# Mutating a minibinder against NikR

The target is the nickel-responsive transcriptional regulator NikR from Methylocystis.

Target sequence: MSSERSGHLNHRLTISVDDQFIRALQAYMKARRYAGVSEAIRDLAWRAFMEVEIAVSEDEKCMAALAYAYDFKTRNLASRLSGLYAESELVVSVSKSQSSARKFVEVAILKGQRKDVEQFAKKILAERGVTDGQLSLFRI

Starting binder: MKKILDELIKKIKKADISEIKSLVAELNKALDEYAASDEADADAAFKTVFVKLSEFNDAVAEKIDDADDDGYVAQETFKLPNGKTAGKIIYSPN

The predicted pose of the binder on its target:
């Protein structure tokens, strides 16, 4: 990944975004003093790319921390999350703490092959109402 | 263990906010006694304990929210090295 960042810009992308996205991007740029939209988006994307480049092979066993927030009053979300956890054999522990009147921050410690851990995390983080998701992988 | 958890879930759903502390203590005691026992199917125990603790935890969170209270609730559910499930509800009234 890092060796592919030569600093030479020879590709152009066009994306359509909604008003919520633009407001969030503008707030982010102001807080971090970005002058250009393209630079801010590239930096955000590279942070995501770097998180994916883990030195753990797909078949190697690992442990992971899966963290996110959710609104527990979102229709059926709490029960859907509980169901996903109950169906998985990867889960070592789950902790959640109320962060506000309607929100929890939840952290799961997972253990298994990287591919299985990533697939499970993807299911959790794809649920509507789950936000601020992060997955950290650890060699064991 | 499931029967005890189901009874406590019914109690917390009907309880007022002043009863939360004692019901959480009762739940945590039941969880400790289960973890210390020699009987359990580890895989079935995790599914059951996690789901029931989540129900109890969410009921406490609902009461805190409805009362516009400053309290907080947290849940921990985890597998012990011997494969048994342990858990705890942490309630801060302030």
């Amino acid at each position: 990944m890092s060796s592919e960042r030569s600093g030479h810009l020879n590709h152009r992308l066009t994306i359509s975004v909604d008003d919520q996205f633009i407001r969030a991007l503008q707030a982010y740029m102001k807080a971090r003093r970005y002058a250009g939209v393209s630079e801010a988006i590239r930096d955000l994307a590279w942070r995501a790319f770097m998180e994916v480049e883990i030195a753990v092979s797909e078949d190697e066993k690992c442990m992971a921390a899966l963290a996110y927030a959710y609104d527990f009053k979102t229709r059926n979300l709490a029960s859907r999350l509980s169901g996903l956890y109950a169906e998985s054999e990867l889960v070592v522990s789950v902790s959640k703490s109320q962060s506000s009147a309607r929100k929890f921050v939840e952290v799961a410690i997972l253990k298994g092959q990287r591919k299985d851990v990533e697939q499970f995390a993807k299911k959790i983080l794809a649920e509507r109402g789950v936000t601020d998701g992060q997955l950290s992988l650890f060699r064991i | 263990m499931k029967k005890i958890l189901d009874e406590l879930i019914k109690k917390i759903k009907k309880a007022d906010i002043s009863e939360i502390k004692s019901l959480v203590a009762e739940l945590n005691k039941a969880l400790d006694e289960y973890a210390a026992s020699d009987e359990a199917d580890a895989d079935a125990a995790f599914k059951t304990v996690f789901v029931k603790l989540s129900e109890f935890n969410d009921a406490v969170a609902e009461k805190i929210d409805d009362a516009d209270d400053d309290g907080y609730v947290a849940q921990e559910t985890f597998k012990l090295p011997n494969g048994k499930t342990a858990g705890k509800i942490i309630y801060s009234p302030n």

Every structure and binding effect described here is predicted, and none has been measured.

## Round 1: F50S

What is the predicted consequence of F50S for target engagement? Probably much weaker engagement.

Phe50, on the binder's third helix, rests against the target's Ser82, Tyr85 and Val94. With serine there, no reliable complex emerges. A small polar side chain presumably cannot cover the patch that the ring does.

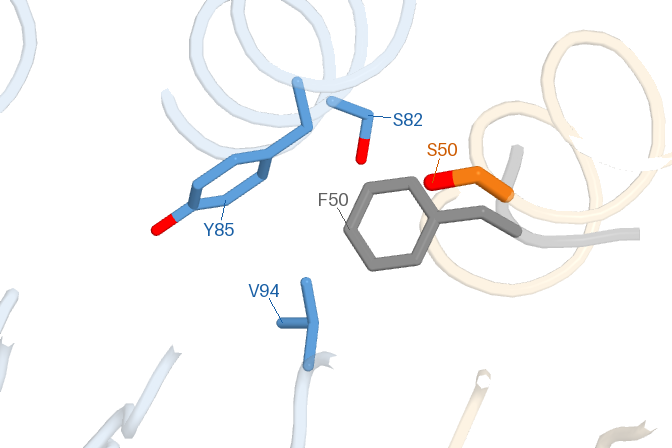
F50S beside the target's Ser82, Tyr85 and Val94, with the old side chain gray, the new one orange and target residues blue. Each close-up shows one of several predicted models, with close polar atoms joined by dashes; some don't hold up in repeat predictions, and the text doesn't count them.

## Round 2: S54N, Y72V and Q75R

How would binding shift if the binder took on S54N, Y72V and Q75R? It would likely weaken sharply.

The binder's Ser54 and Tyr72 only graze the target, while Gln75, on its first strand, pairs backbones with the target's Lys96. The variant has no dependable pose. Arginine may be repelled by that lysine, but any of the three mutations could be responsible.

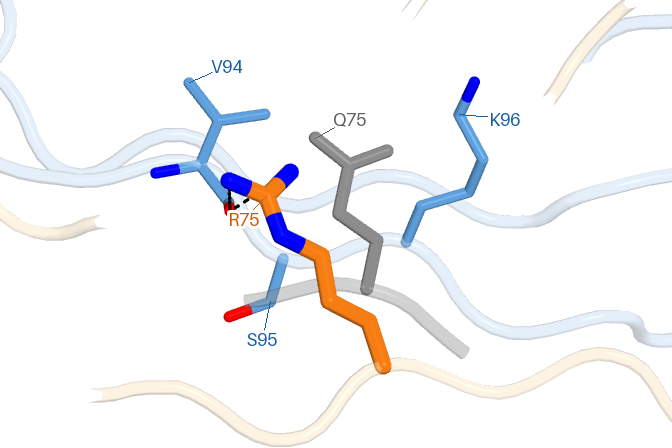
Q75R with the target's Val94, Ser95 and Lys96.

## Round 3: F50Y, Y72K and F78E

Can the F50Y, Y72K and F78E variant out-bind the running best? Yes, it is predicted to, and it becomes the new running best.

Tyr50 keeps the old ring's contacts and adds a hydrogen bond to the target's Glu106. On the binder's strand, Lys72 meets the target's Gln98 more fully than tyrosine did, and Glu78 takes over the contact with Ser93. The credit cannot be divided among them.

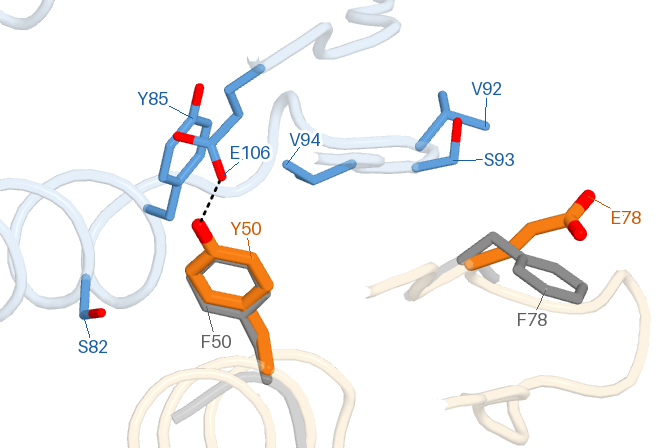
F50Y and F78E among the target's Ser82, Tyr85, Ser93, Val94 and Glu106.

## Round 4: S54F, V73I and A74S

What should S54F, V73I and A74S do to target engagement? Probably reduce it greatly.

The binder's Ser54 sits near the target's Ser82 and Lys96. Its Val73 hydrogen-bonds to Gln98 and touches Phe104, and its Ala74 lies against Ser97. The mutant cannot be placed with confidence. Crowding by the larger side chains is plausible, though none is tested alone.

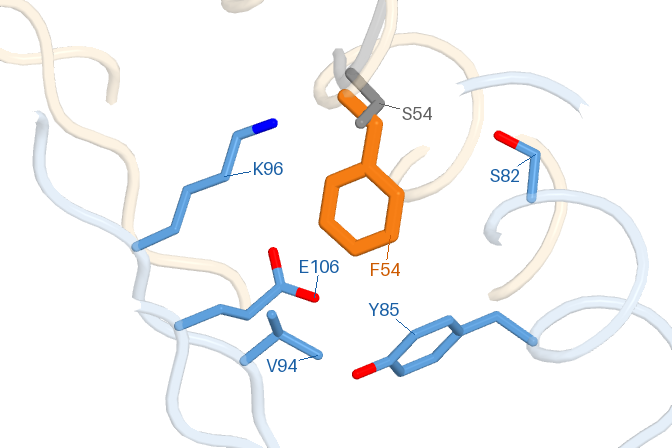
S54F amid the target's Ser82, Tyr85, Val94, Lys96 and Glu106.

## Round 5: S54T

How would binding change with S54T? It would probably strengthen, so Thr54 is carried forward.

Like serine, threonine only brushes the target's Ser82 and Lys96. Elsewhere, the binder's Tyr50 loses its hydrogen bond to Glu106, and its Asn57 eases away from Phe104. The contacts do not explain the gain, although the extra methyl group may fill a little space.

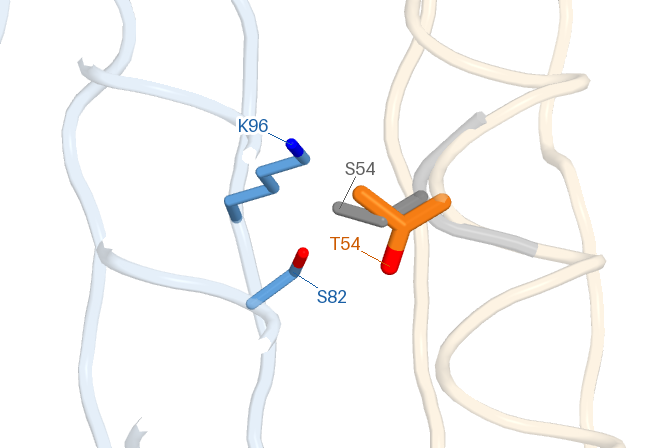
S54T near the target's Ser82 and Lys96.

## Round 6: F46V, E62D and V73A

Can a variant with F46V, E62D and V73A beat the running best? No, it is predicted to fall far short, with no trustworthy pose.

All three mutations shorten a contacting side chain. The binder's Phe46 covers the target's Val91, its Glu62 forms a salt bridge with Lys73, and its Val73 meets Phe104. Losing reach in several places may be too much.

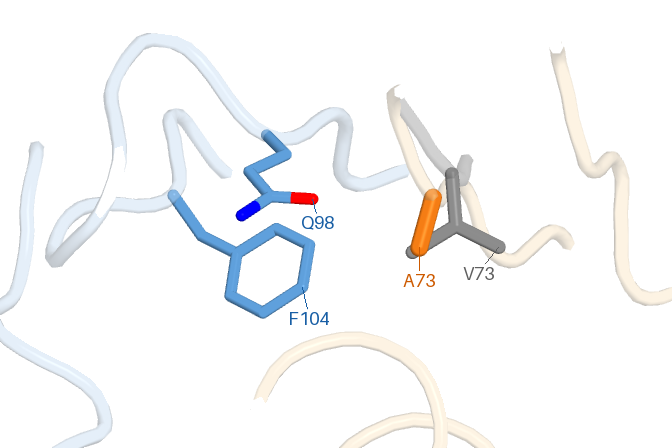
V73A beside the target's Gln98 and Phe104.

## Round 7: D43H, K47A and N57D

What do D43H, K47A and N57D mean for predicted engagement? Probably a large loss.

The binder's loop position 43 makes no lasting contact either way. Ala47 still touches the target's Ala86 but lacks lysine's salt bridge to Glu87. Asp57 gains a bridge to the target's Lys96, while the binder's Asp58 and Glu62 lose theirs to Lys96 and Lys73. The new charge pair and some added hydrogen bonds apparently fail to compensate.

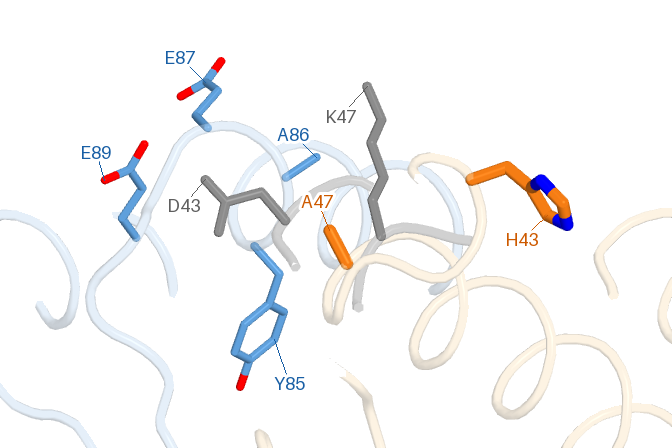
K47A and D43H with the target's Tyr85, Ala86, Glu87 and Glu89.

## Round 8: A61T and E78S

Which way would binding move with A61T and E78S? It would likely weaken.

Thr61 meets the target's Phe72 and Phe104 as alanine did, and Ser78 stays against Ser93. The binder's Glu62, however, loses hold of the target's Lys73. A branched, polar residue may suit those aromatic rings less well, but E78S could also be the cause.

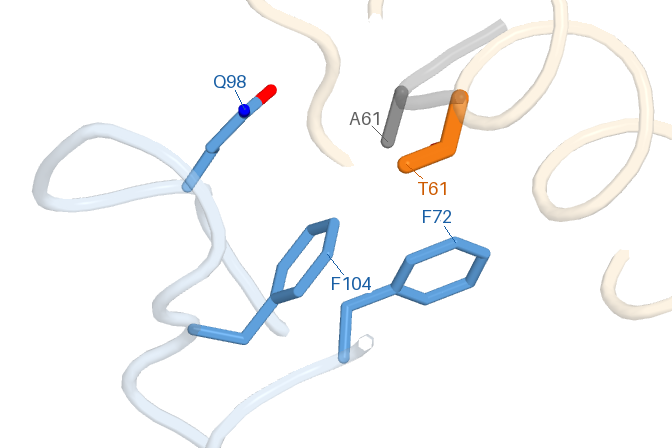
A61T with the target's Phe72, Gln98 and Phe104.

## Round 9: A74E

Can the A74E variant out-bind the running best? No, it is expected to bind more weakly.

Glu74 keeps alanine's contact with the target's Ser97 and adds a hydrogen bond to it, while the binder's Lys72 slips off Gln98. The new bond may not repay the cost of drawing a charged group partly out of water.

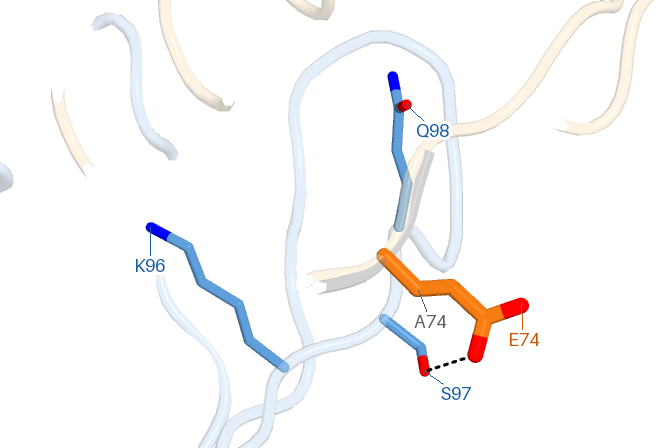
A74E alongside the target's Lys96, Ser97 and Gln98.

## Round 10: V51L, D58M and T77L

What is the likely effect of V51L, D58M and T77L on engagement? A steep predicted drop.

Leu51 settles against the target's Ser82 and Ala86. Met58 trades a salt bridge with Lys96 for contacts with the target's Phe72, Ala78 and Phe104, and Leu77 preserves the backbone pairing with Val94. More hydrophobic contact is evidently no guarantee, and these contacts do not reveal which mutation hurts.

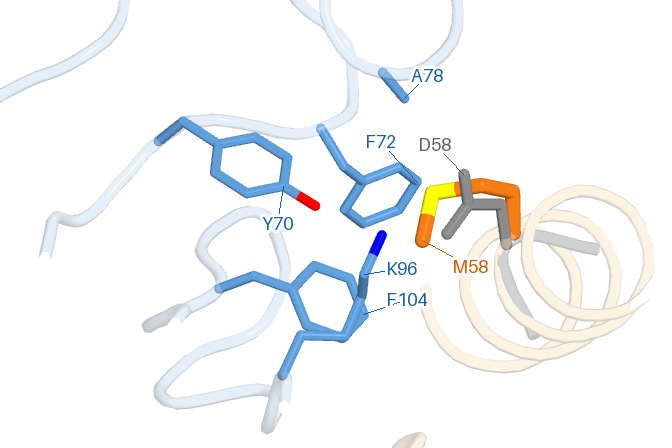
D58M among the target's Tyr70, Phe72, Ala78, Lys96 and Phe104.

## Round 11: E78W

How would binding respond to E78W? It would likely weaken.

Tryptophan lies against the target's Ser93, as glutamate did, and finds no new partner. The binder's Glu62 also loses some contact with the target's Lys73. A small polar neighbor probably offers a large ring little reward.

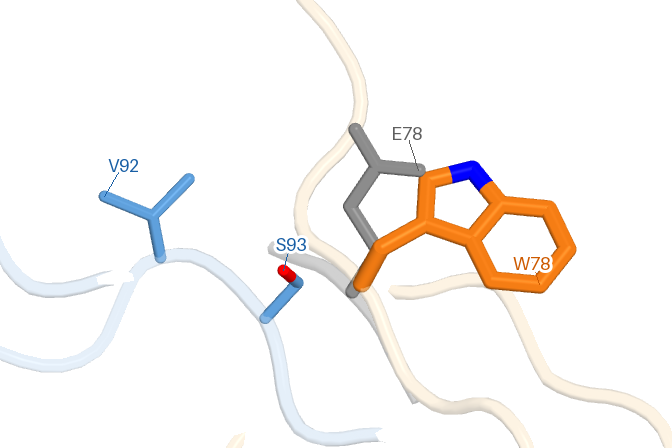
E78W next to the target's Val92 and Ser93.

## Round 12: T77M

Can the T77M variant outdo the running best? No, it is predicted to trail by a wide margin.

Met77 retains the backbone pairing with the target's Val94, and the only contact lost is the packing of the binder's Glu62 against Lys73. That hardly explains so large a drop. Threonine's branched shape favors strands and may support this one better. The result also casts suspicion on T77L in round 10.

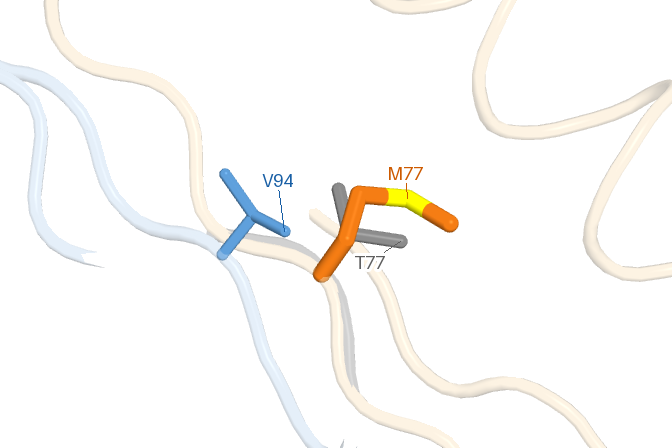
T77M opposite the target's Val94.

## Round 13: D58T

What does D58T do to predicted engagement? It probably strengthens it, and Thr58 joins the running best.

The salt bridge with the target's Lys96 gives way to contact with Ala78. Along the same helix, the binder's Val51 gains Ser82, its Asp65 regains Ala101, and its Glu62 moves from the target's Lys73 to Phe72. A compact, uncharged residue may let the helix sit better, even at the price of salt bridges.

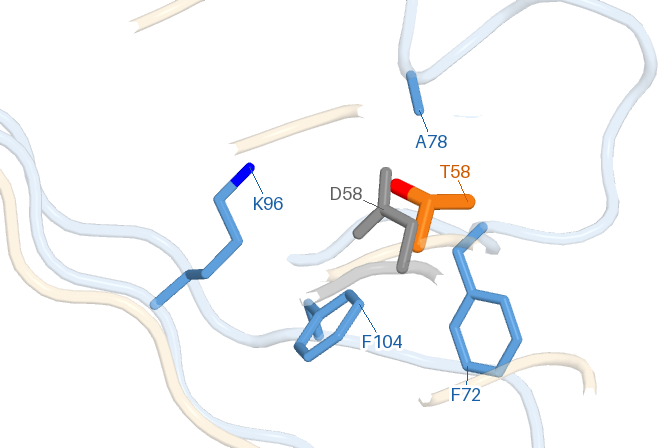
D58T with the target's Phe72, Ala78, Lys96 and Phe104.

## Round 14: T77V

How would binding shift if the binder took on T77V? It would likely weaken.

Valine keeps the backbone pairing with the target's Val94. The binder's Thr54 swaps contact with Ser82 for a hydrogen bond to Lys96, and its Asn57 reaches Phe104. Valine has threonine's shape without its hydroxyl, which suggests that the hydroxyl matters. The milder loss than with methionine hints that shape counts too.

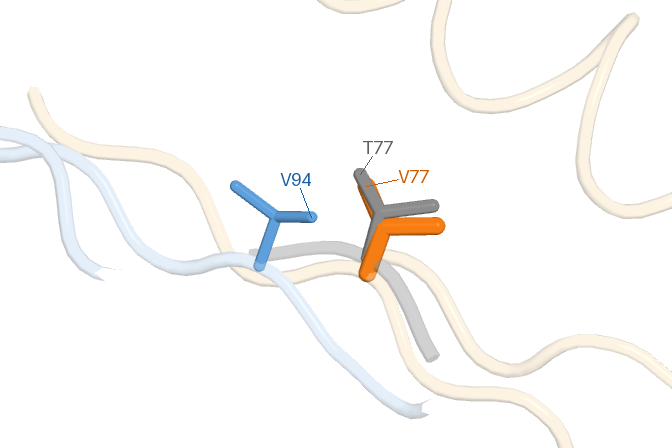
T77V opposite the target's Val94.

## Round 15: Y50R, D65I and A74E

Can the Y50R, D65I and A74E variant bind better than the running best? No, it is predicted to do far worse, and its placement is uncertain.

The binder gives up the ring covering the target's Ser82, Tyr85 and Val94, along with Asp65's salt bridge to Lys73. A74E was already unfavorable alone. Losing the ring echoes round 1, though its share of the damage is unknown.

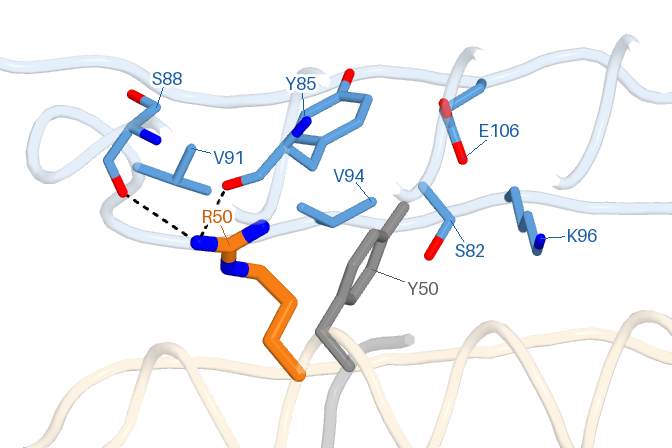
Y50R among the target's Ser82, Tyr85, Val94, Lys96 and Glu106.

## Round 16: D66N, K72S and E78S

What is the predicted consequence of D66N, K72S and E78S? Probably weaker engagement.

Asn66 makes a hydrogen bond to the target's Lys73 where aspartate made a salt bridge. Ser72 scarcely reaches Gln98, while Ser78 still touches Ser93. Several small losses may add up.

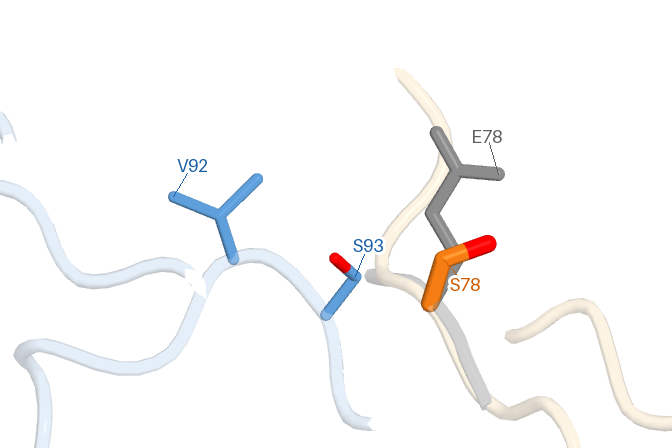
E78S next to the target's Val92 and Ser93.

## Round 17: D65Y and T85V

How would binding change with D65Y and T85V? It would probably strengthen, and both mutations are kept.

Tyr65 gives up aspartate's salt bridge but stays against the target's Lys73 and Ala101, and extends to Phe72 and Arg102. Position 85, on the binder's second strand, has no steady target contact before or after. The ring's broader coverage is the likelier explanation, though an indirect effect of Val85 remains possible.

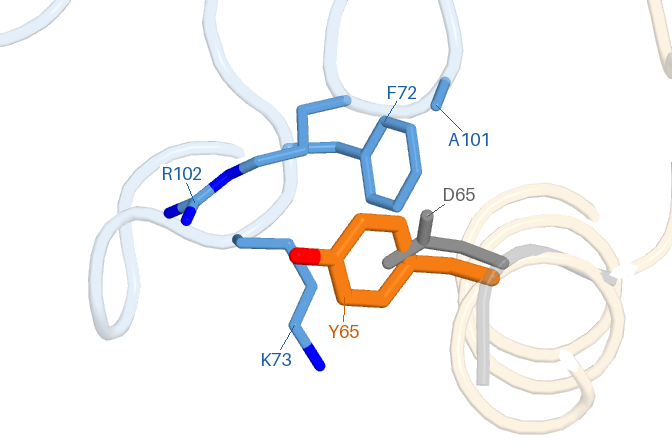
D65Y among the target's Phe72, Lys73, Ala101 and Arg102.

## The resulting design

The best design overall carries F50Y, S54T, D58T, D65Y, Y72K, F78E and T85V. It has a confidently modelled interface and is predicted to bind far better than the starting binder.

Final binder: MKKILDELIKKIKKADISEIKSLVAELNKALDEYAASDEADADAAFKTVYVKLTEFNTAVAEKIYDADDDGKVAQETEKLPNGKVAGKIIYSPN

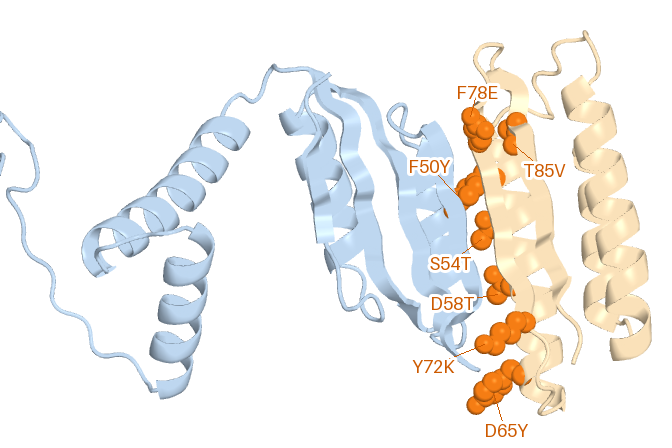
The final complex, with the target pale blue, the binder pale orange and the mutated side chains as orange spheres.

## What NikR wants from a binder

The predictions favor a strand paired with the target's strand, with a helix packed alongside. The binder's Val73, Gln75 and Thr77, together with Lys79, make backbone hydrogen bonds to the target's Gln98, Lys96, Val94 and Val92, respectively. Side chains still matter here: threonine does best at binder position 77, alanine beats glutamate at 74, and glutamate beats tryptophan at 78.

On the binder's helix, the predictions favor an aromatic ring at 50, over the target's Ser82, Tyr85 and Val94, and probably another at 65, by the Phe72 and Arg102 loops. Between them, compact residues fit: threonine at 54 and 58 and, less certainly, alanine at 61. The binder's Phe46 covers Val91 and its Asp66 pairs with Lys73, though both were changed only in combinations.

Avoid removing the ring at binder position 50, putting a hydrophobic residue in place of Thr77, or adding bulk or charge at 74 and 78 merely to make contact. In these predictions, an extra hydrogen bond or salt bridge is no assurance of stronger binding, and giving one up can accompany a better fit.